# A nanobody against a STAS/SEC14 domain-containing protein

A helical tyrosine, offering both an aromatic ring and a hydroxyl group, marks the site considered here on a STAS/SEC14 domain-containing protein from Chloroflexota. All structures and effects on binding below are computed predictions, not laboratory measurements.

Target: MEWKIEYLADEKLLYIKTKGVLTKEEANSMLRDVVQAMGKYACQKQLVDHRDTVFELTILEYYERPDINKEIGMPYTWKIAMVFKELTENTRFMETVFRNRGYNFRQFDDIDEARAWVLGE

Starting nanobody: QLQLVESGGGLVQAGGSMRLSCAASGSISKYIMGWHRQAPGKQRELVAAILDDDPVYDDSVKGRFTISRDNTKNTVYLQMNSLKVEDTAVYYCARWDLKNLGDYYWGQGTQVTVSS

The two are predicted to dock like this:
Amino acid sequence: MEWKIEYLADEKLLYIKTKGVLTKEEANSMLRDVVQAMGKYACQKQLVDHRDTVFELTILEYYERPDINKEIGMPYTWKIAMVFKELTENTRFMETVFRNRGYNFRQFDDIDEARAWVLGE
Amino acid sequence: QLQLVESGGGLVQAGGSMRLSCAASGSISKYIMGWHRQAPGKQRELVAAILDDDPVYDDSVKGRFTISRDNTKNTVYLQMNSLKVEDTAVYYCARWDLKNLGDYYWGQGTQVTVSS
Repeated sequence: MEWKIEYLADEKLLYIKTKGVLTKEEANSMLRDVVQAMGKYACQKQLVDHRDTVFELTILEYYERPDINKEIGMPYTWKIAMVFKELTENTRFMETVFRNRGYNFRQFDDIDEARAWVLGE
Repeated sequence: QLQLVESGGGLVQAGGSMRLSCAASGSISKYIMGWHRQAPGKQRELVAAILDDDPVYDDSVKGRFTISRDNTKNTVYLQMNSLKVEDTAVYYCARWDLKNLGDYYWGQGTQVTVSS
């Protein structure tokens, strides 16, 4: 599992590209890096590209994810677009849980649609 | 194995209310319980889920539907208020296996029809 973080200054957008198999511990480590980057650039918007990533999370781990993210430092002010190769029942469940916790979070299977949404277009 | 039996469905006018029940043949304590629905020609979609006393809802029903549970009766409820024609579907009760990815037990479903 690997990730790259790029700040797109013209758009004031943090772009995160992931590849591999995402487990609970790798999600925690990635979020710590993202929190640091969002703070460094004073950024409020992010585009998370998971199109090359397979999630290995249990349903309980999806249910707990927003609370764990809050403990790590994810504020409610972030606007988050997350892109998958395919939307599934599991990706829909994750979106539902995040939105129920009050996060401005949406999932997509089209990166151009995701970018337009997160930028407010 | 575990059996889930839904009841309480039927015909209701738009704006009305209905309460669904799901009786489980075994314990529901410490499991995620949920309600899904499937309208004709559409994919099954999550409506609500609950772990302990912590519910989550799909945006389409938030503020109108309430999921609850009674662990002593092994029963899960869905209170549906301000019903819309778009809520017409077969409603399924589900219990997730906490250790498996995406696996769960389903009931046979109960039809909810909302007339205008």

Numbering runs sequentially along each chain, without an antibody scheme. The tyrosine is target Y63, met by binder I32 in CDR1 and L51, D54 and V56 in CDR2. Every substitution is in the binder, and each variant is compared with the reference, the best design so far.

## The binder's loops around target Y63 and I59

What do D97→T and G102→Q do in CDR3, where the original residues graze target I59 and N90, respectively? The variant greatly underperforms the starting design in silico and cannot be placed reliably. Losing a flexible glycine or a charge may reshape the loop, but the effects are not separated.

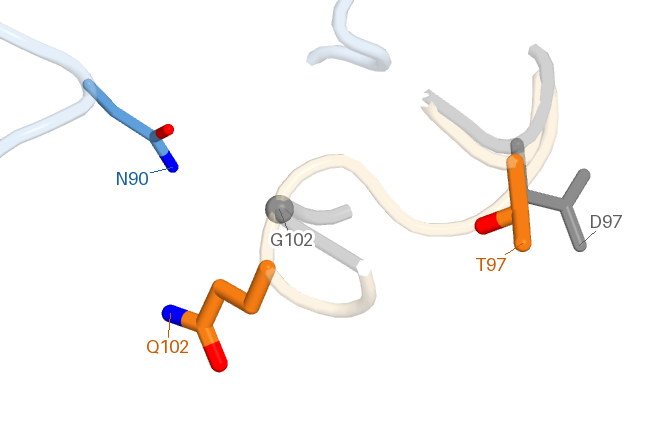
D97→T and G102→Q overlaid on the reference pose near target N90, with old side chains gray, new ones orange and target residues blue. Dashes in these pictures mark polar contacts in a single prediction; the text counts only contacts that most of the models share.

How does A49→Y fare, replacing a CDR2 alanine that lightly contacts target Y63 and F93? It underperforms by a wide margin in silico. No dependable binding mode emerges, probably because the ring needs more room than this spot offers.

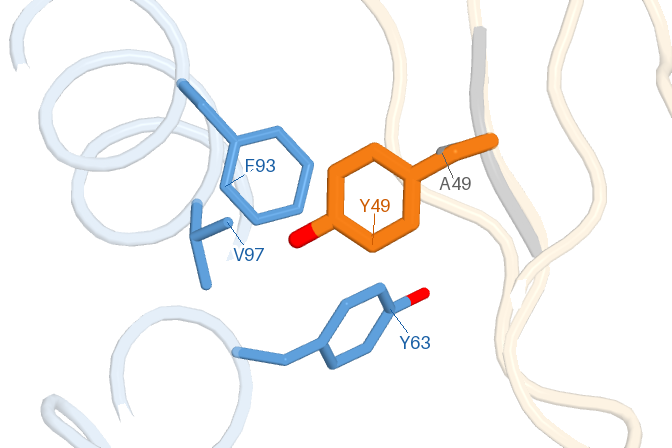
A49→Y overlaid on the reference pose beside target Y63, F93 and V97.

What about A49→I with Y57→L, at a CDR2 residue whose backbone hydrogen-bonds to target N100? This pair also underperforms severely in silico, with uncertain placement. Crowding at position 49 would fit, although Y57→L may contribute.

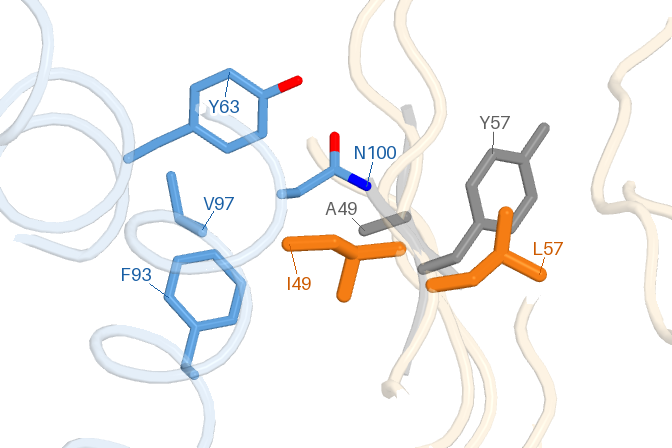
A49→I and Y57→L with target Y63, F93, V97 and N100.

Binder D54 makes a salt bridge to target R101 and a backbone hydrogen bond to Y63, while CDR3's L98 skims target T58, I59 and L60. What follows from D54→I with L98→I? The variant heavily underperforms in silico and finds no convincing orientation. Removing the charge opposite R101 is a plausible cause.

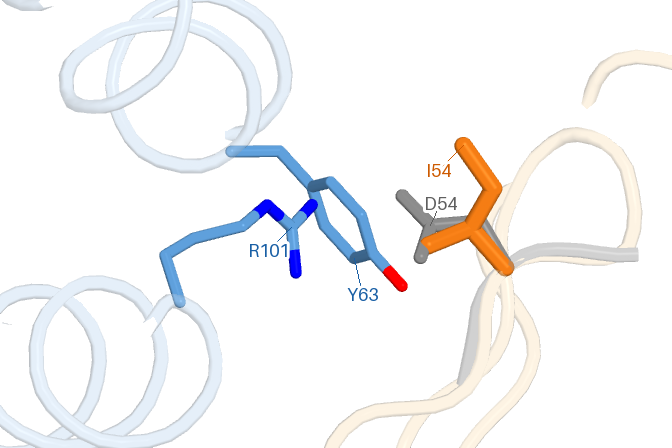
D54→I overlaid on the reference pose near target Y63 and R101.

How does D54→M alone compare? In silico, it too underperforms greatly, leaving the complex ill-defined. Methionine is flexible but uncharged, which suggests that the salt bridge matters.

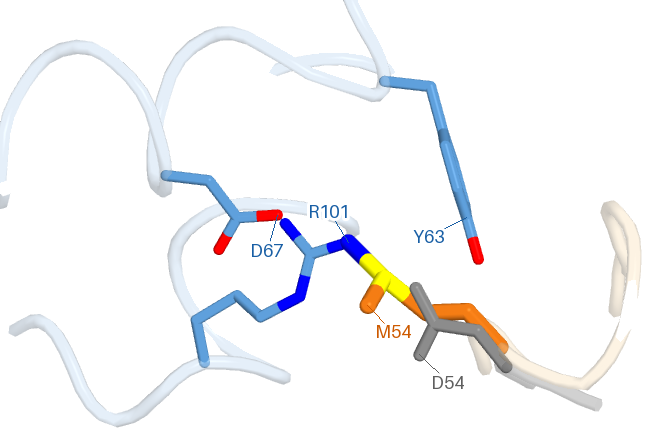
D54→M with target Y63, D67 and R101.

Binder I32 rests against target I59 and Y63. What happens when I32→V accompanies A49→V, near target F93? The pair sharply underperforms in silico, without a trustworthy placement. Even valine may be too large at position 49, though shortening I32 could also cost contact.

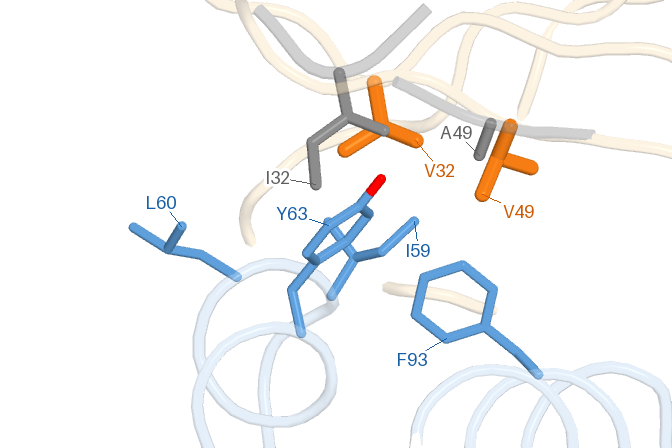
I32→V and A49→V among target I59, L60, Y63 and F93.

In CDR3, W96 leans on target I59, and L101 on target L57 and T58. What comes of W96→Y with L101→Q? The variant roughly matches the reference in silico and is not kept. Y96 meets target I59 and F93, Q101 meets E56 and L57, and binder V56 gains target V97. The new contacts may simply offset the old.

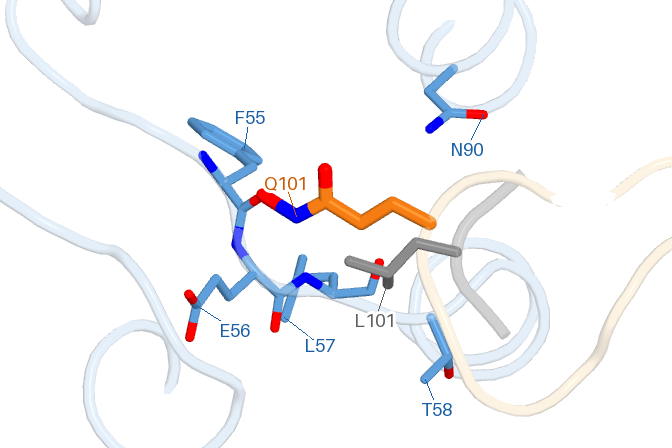
L101→Q with target F55, E56, L57, T58 and N90.

CDR2's P55 brushes target Y63, N100 and R101. How does P55→L fare together with L98→H, near target L60? It underperforms drastically in silico, and its position on the target is unresolved. Proline may shape the backbone beside D54, but either substitution could be responsible.

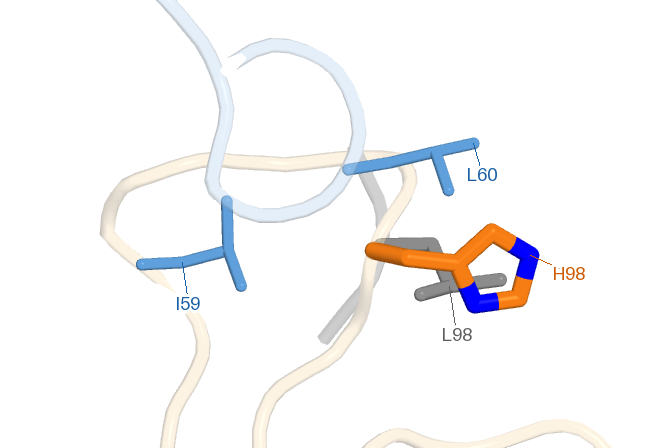
L98→H beside target I59 and L60.

What does D54→I do opposite target R101 when L98 is left alone? The variant again greatly underperforms in silico and lacks a reliable fit. This substitution alone therefore suffices for a large predicted loss, probably through the missing charge pair.

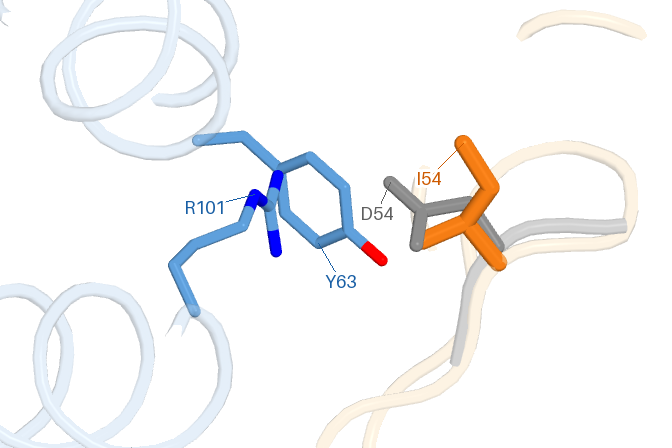
D54→I with target Y63 and R101.

What is the effect of L101→D, at the leucine lying against target L57 and T58? It performs about level in silico and is set aside. Aspartate only grazes target L57 and N90, so leucine's contacts appear dispensable.

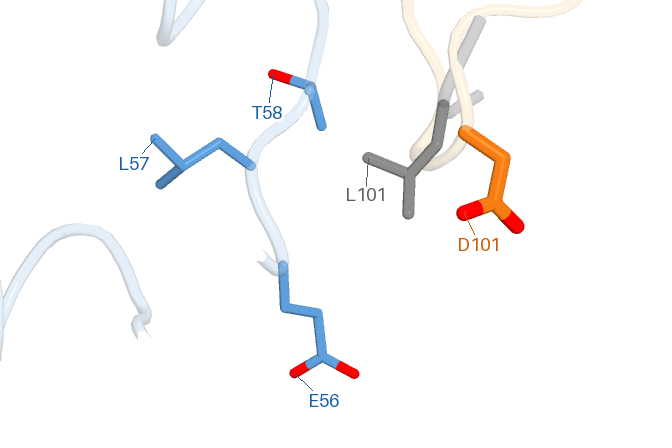
L101→D near target E56, L57 and T58.

How do I32→L, beside target I59 and Y63, and Y57→F, beside target N100, work together? They make little difference in silico, and the starting design remains the reference. L32 contacts Y63 and F93, while F57 keeps the backbone bond, which needs no side-chain hydroxyl. Target Y63 gains a hydrogen bond from binder D54 and loses contact with V56.

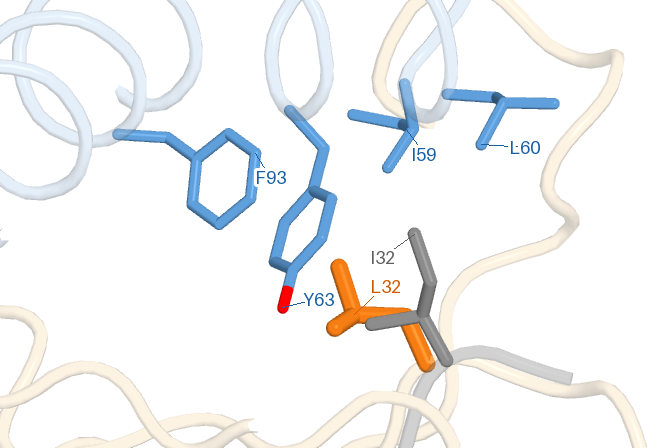
I32→L among target I59, L60, Y63 and F93.

## CDR3 and the target's I59–L60 stretch

The binder's own N100, in CDR3, makes only glancing contact with target I59. What does N100→S change? It outperforms in silico and becomes the reference. S100 forms a backbone-to-backbone hydrogen bond with I59, perhaps because a smaller side chain lets the loop approach. Binder I32 gains target F93, and D54 engages Y63 more fully as V56 leaves it.

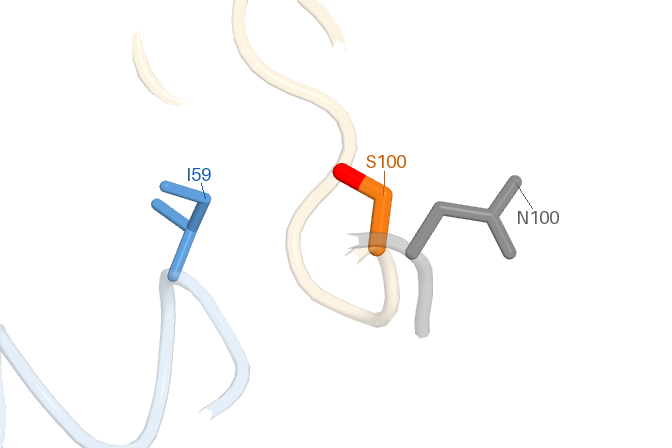
Binder N100→S beside target I59.

Binder V56 now sits against target T96 and N100, while L98 holds target L60 through packing and a bond between backbones. What about V56→T with L98→T? The pair strongly underperforms in silico. T56 adds contacts, including a hydrogen bond to Y63, but T98 loses L60, I32 loses F93, and D54 gives up a hydrogen bond to Y63. These losses may outweigh the gains.

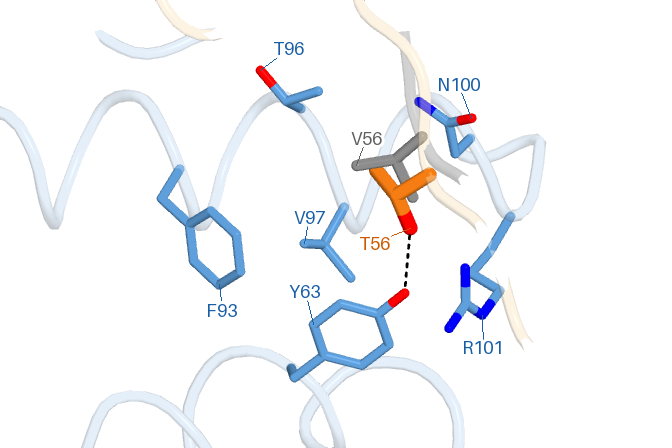
V56→T with target Y63, T96, V97 and N100.

What results from D97→N, which neutralizes a residue only just reaching target I59? In silico, the variant underperforms by a large margin. N97 remains peripheral, yet binder L98 loses its backbone bond to target L60, I32 leaves F93, and Y104 leaves E89. The aspartate may organize CDR3 from within.

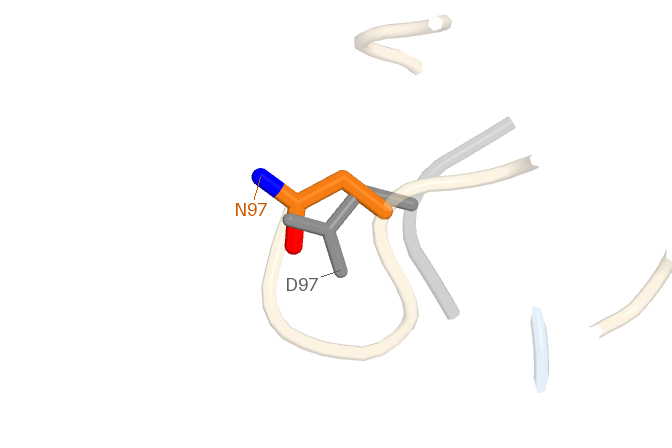
D97→N, with no target residue close enough to draw.

How does W96→Q fare where tryptophan covers target I59? It underperforms in silico, though less steeply. Glutamine still contacts I59, so the contacts alone do not explain this. Given the earlier tolerance of tyrosine, an aromatic surface may be preferred.

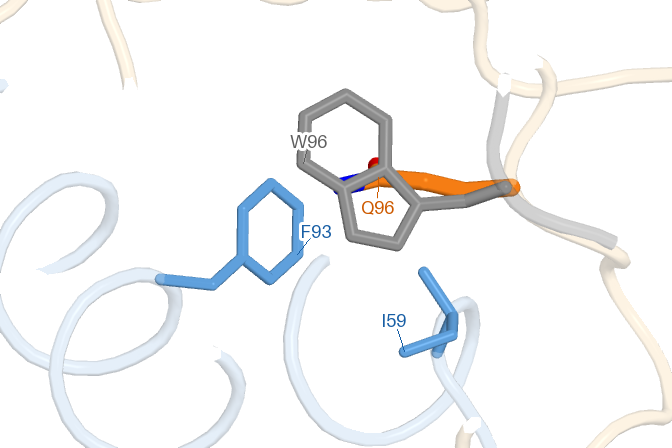
W96→Q with target I59 and F93.

In CDR3, K99 skims target T58 and Y104 lies against target E89. What do K99→E and Y104→P bring? Together they outperform the reference in silico, and both are carried forward. E99 still only skims T58, and P104 has no consistent target contact. Binder V56 regains Y63 while D54 loses a hydrogen bond to it. These shifts do not clearly explain the gain, which might reflect loop shape or charge.

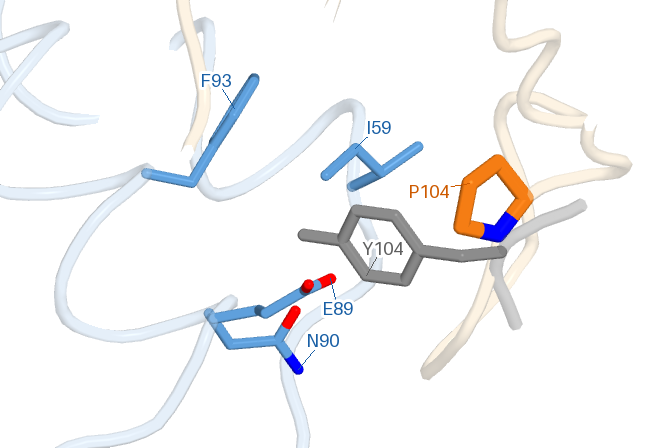
Y104→P with target I59, E89, N90 and F93.

## CDR2 and the edge at target N90

What does I50→L do at a CDR2 position in faint contact with target Y63? It is on a par with the reference in silico and is not adopted. Leucine's contact is equally faint, suggesting that either isomer serves.

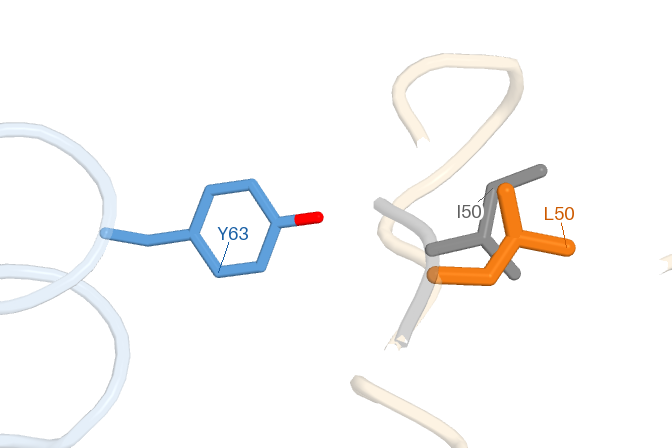
I50→L near target Y63.

How does D54→F fare, placing a ring where aspartate bonds to target Y63 and R101? The variant underperforms in silico. F54 loses both bonds and merely brushes Y63, which also loses binder I32 and V56. Like the other nonpolar replacements, phenylalanine apparently cannot make up for the charge.

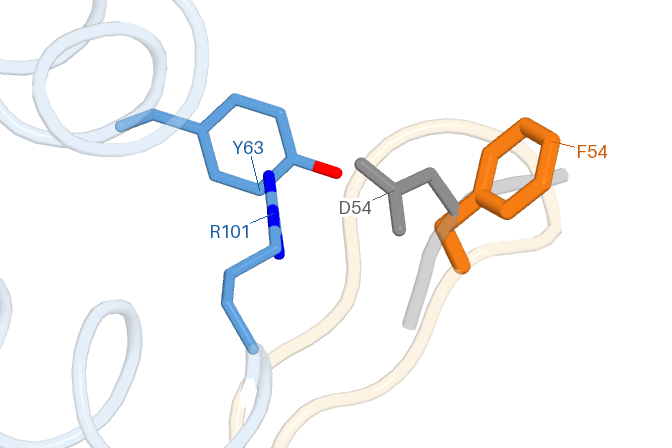
D54→F with target Y63 and R101.

CDR2's D52 has no persistent target contact, while L101 lies along target E56, L57 and T58 and bonds through its backbone to N90. What follows from D52→E with L101→R? The pair outperforms in silico and becomes the reference. E52 still lacks steady contact, and binder R101 keeps leucine's contacts. Binder W96 and the G102 backbone gain hydrogen bonds to target N90. At target Y63, D54 trades its backbone bond for another hydrogen bond, and I32 and V56 lose contact. Arginine may complement the acidic E56, but neither substitution is tested alone.

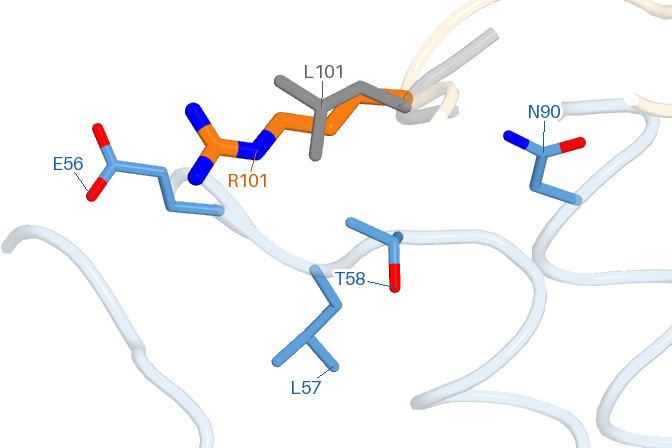
L101→R with target E56, L57, T58 and N90.

## The whole interface

The best design carries D52→E, K99→E, N100→S, L101→R and Y104→P. It far outperforms the starting nanobody in silico, with a confidently predicted interface.

Final nanobody: QLQLVESGGGLVQAGGSMRLSCAASGSISKYIMGWHRQAPGKQRELVAAILEDDPVYDDSVKGRFTISRDNTKNTVYLQMNSLKVEDTAVYYCARWDLESRGDPYWGQGTQVTVSS

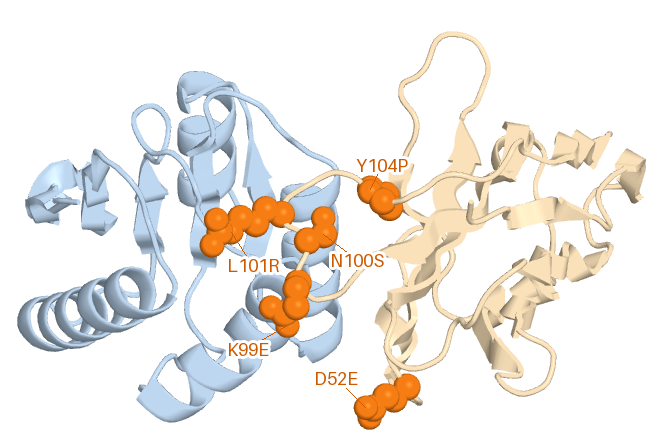
The final complex, with the target pale blue, the binder pale orange and side chains that differ from the start as orange spheres.

Along the target's helices, the predictions favor aspartate at binder position 54, facing target Y63 and R101, and a small alanine at 49 against F93. Nonpolar binder residues I32, L46, L51 and V56 cover target I59, Y63, F93, T96 and V97. Around them, binder D59 pairs with target R99, the Y57 backbone bonds to target N100, and framework H36 and Q43 bond to target E89 and R92.

In CDR3, the predictions favor an aromatic residue at 96, aspartate at 97, and L98 and S100, whose backbones pair with target L60 and I59. Binder position 101 accepts varied chemistry, and its arginine, like E52, E99 and P104, is supported only as part of a pair. The predictions argue against bulk at 49, nonpolar side chains at 54, glutamine at 96 and neutralizing D97, however little it touches the target.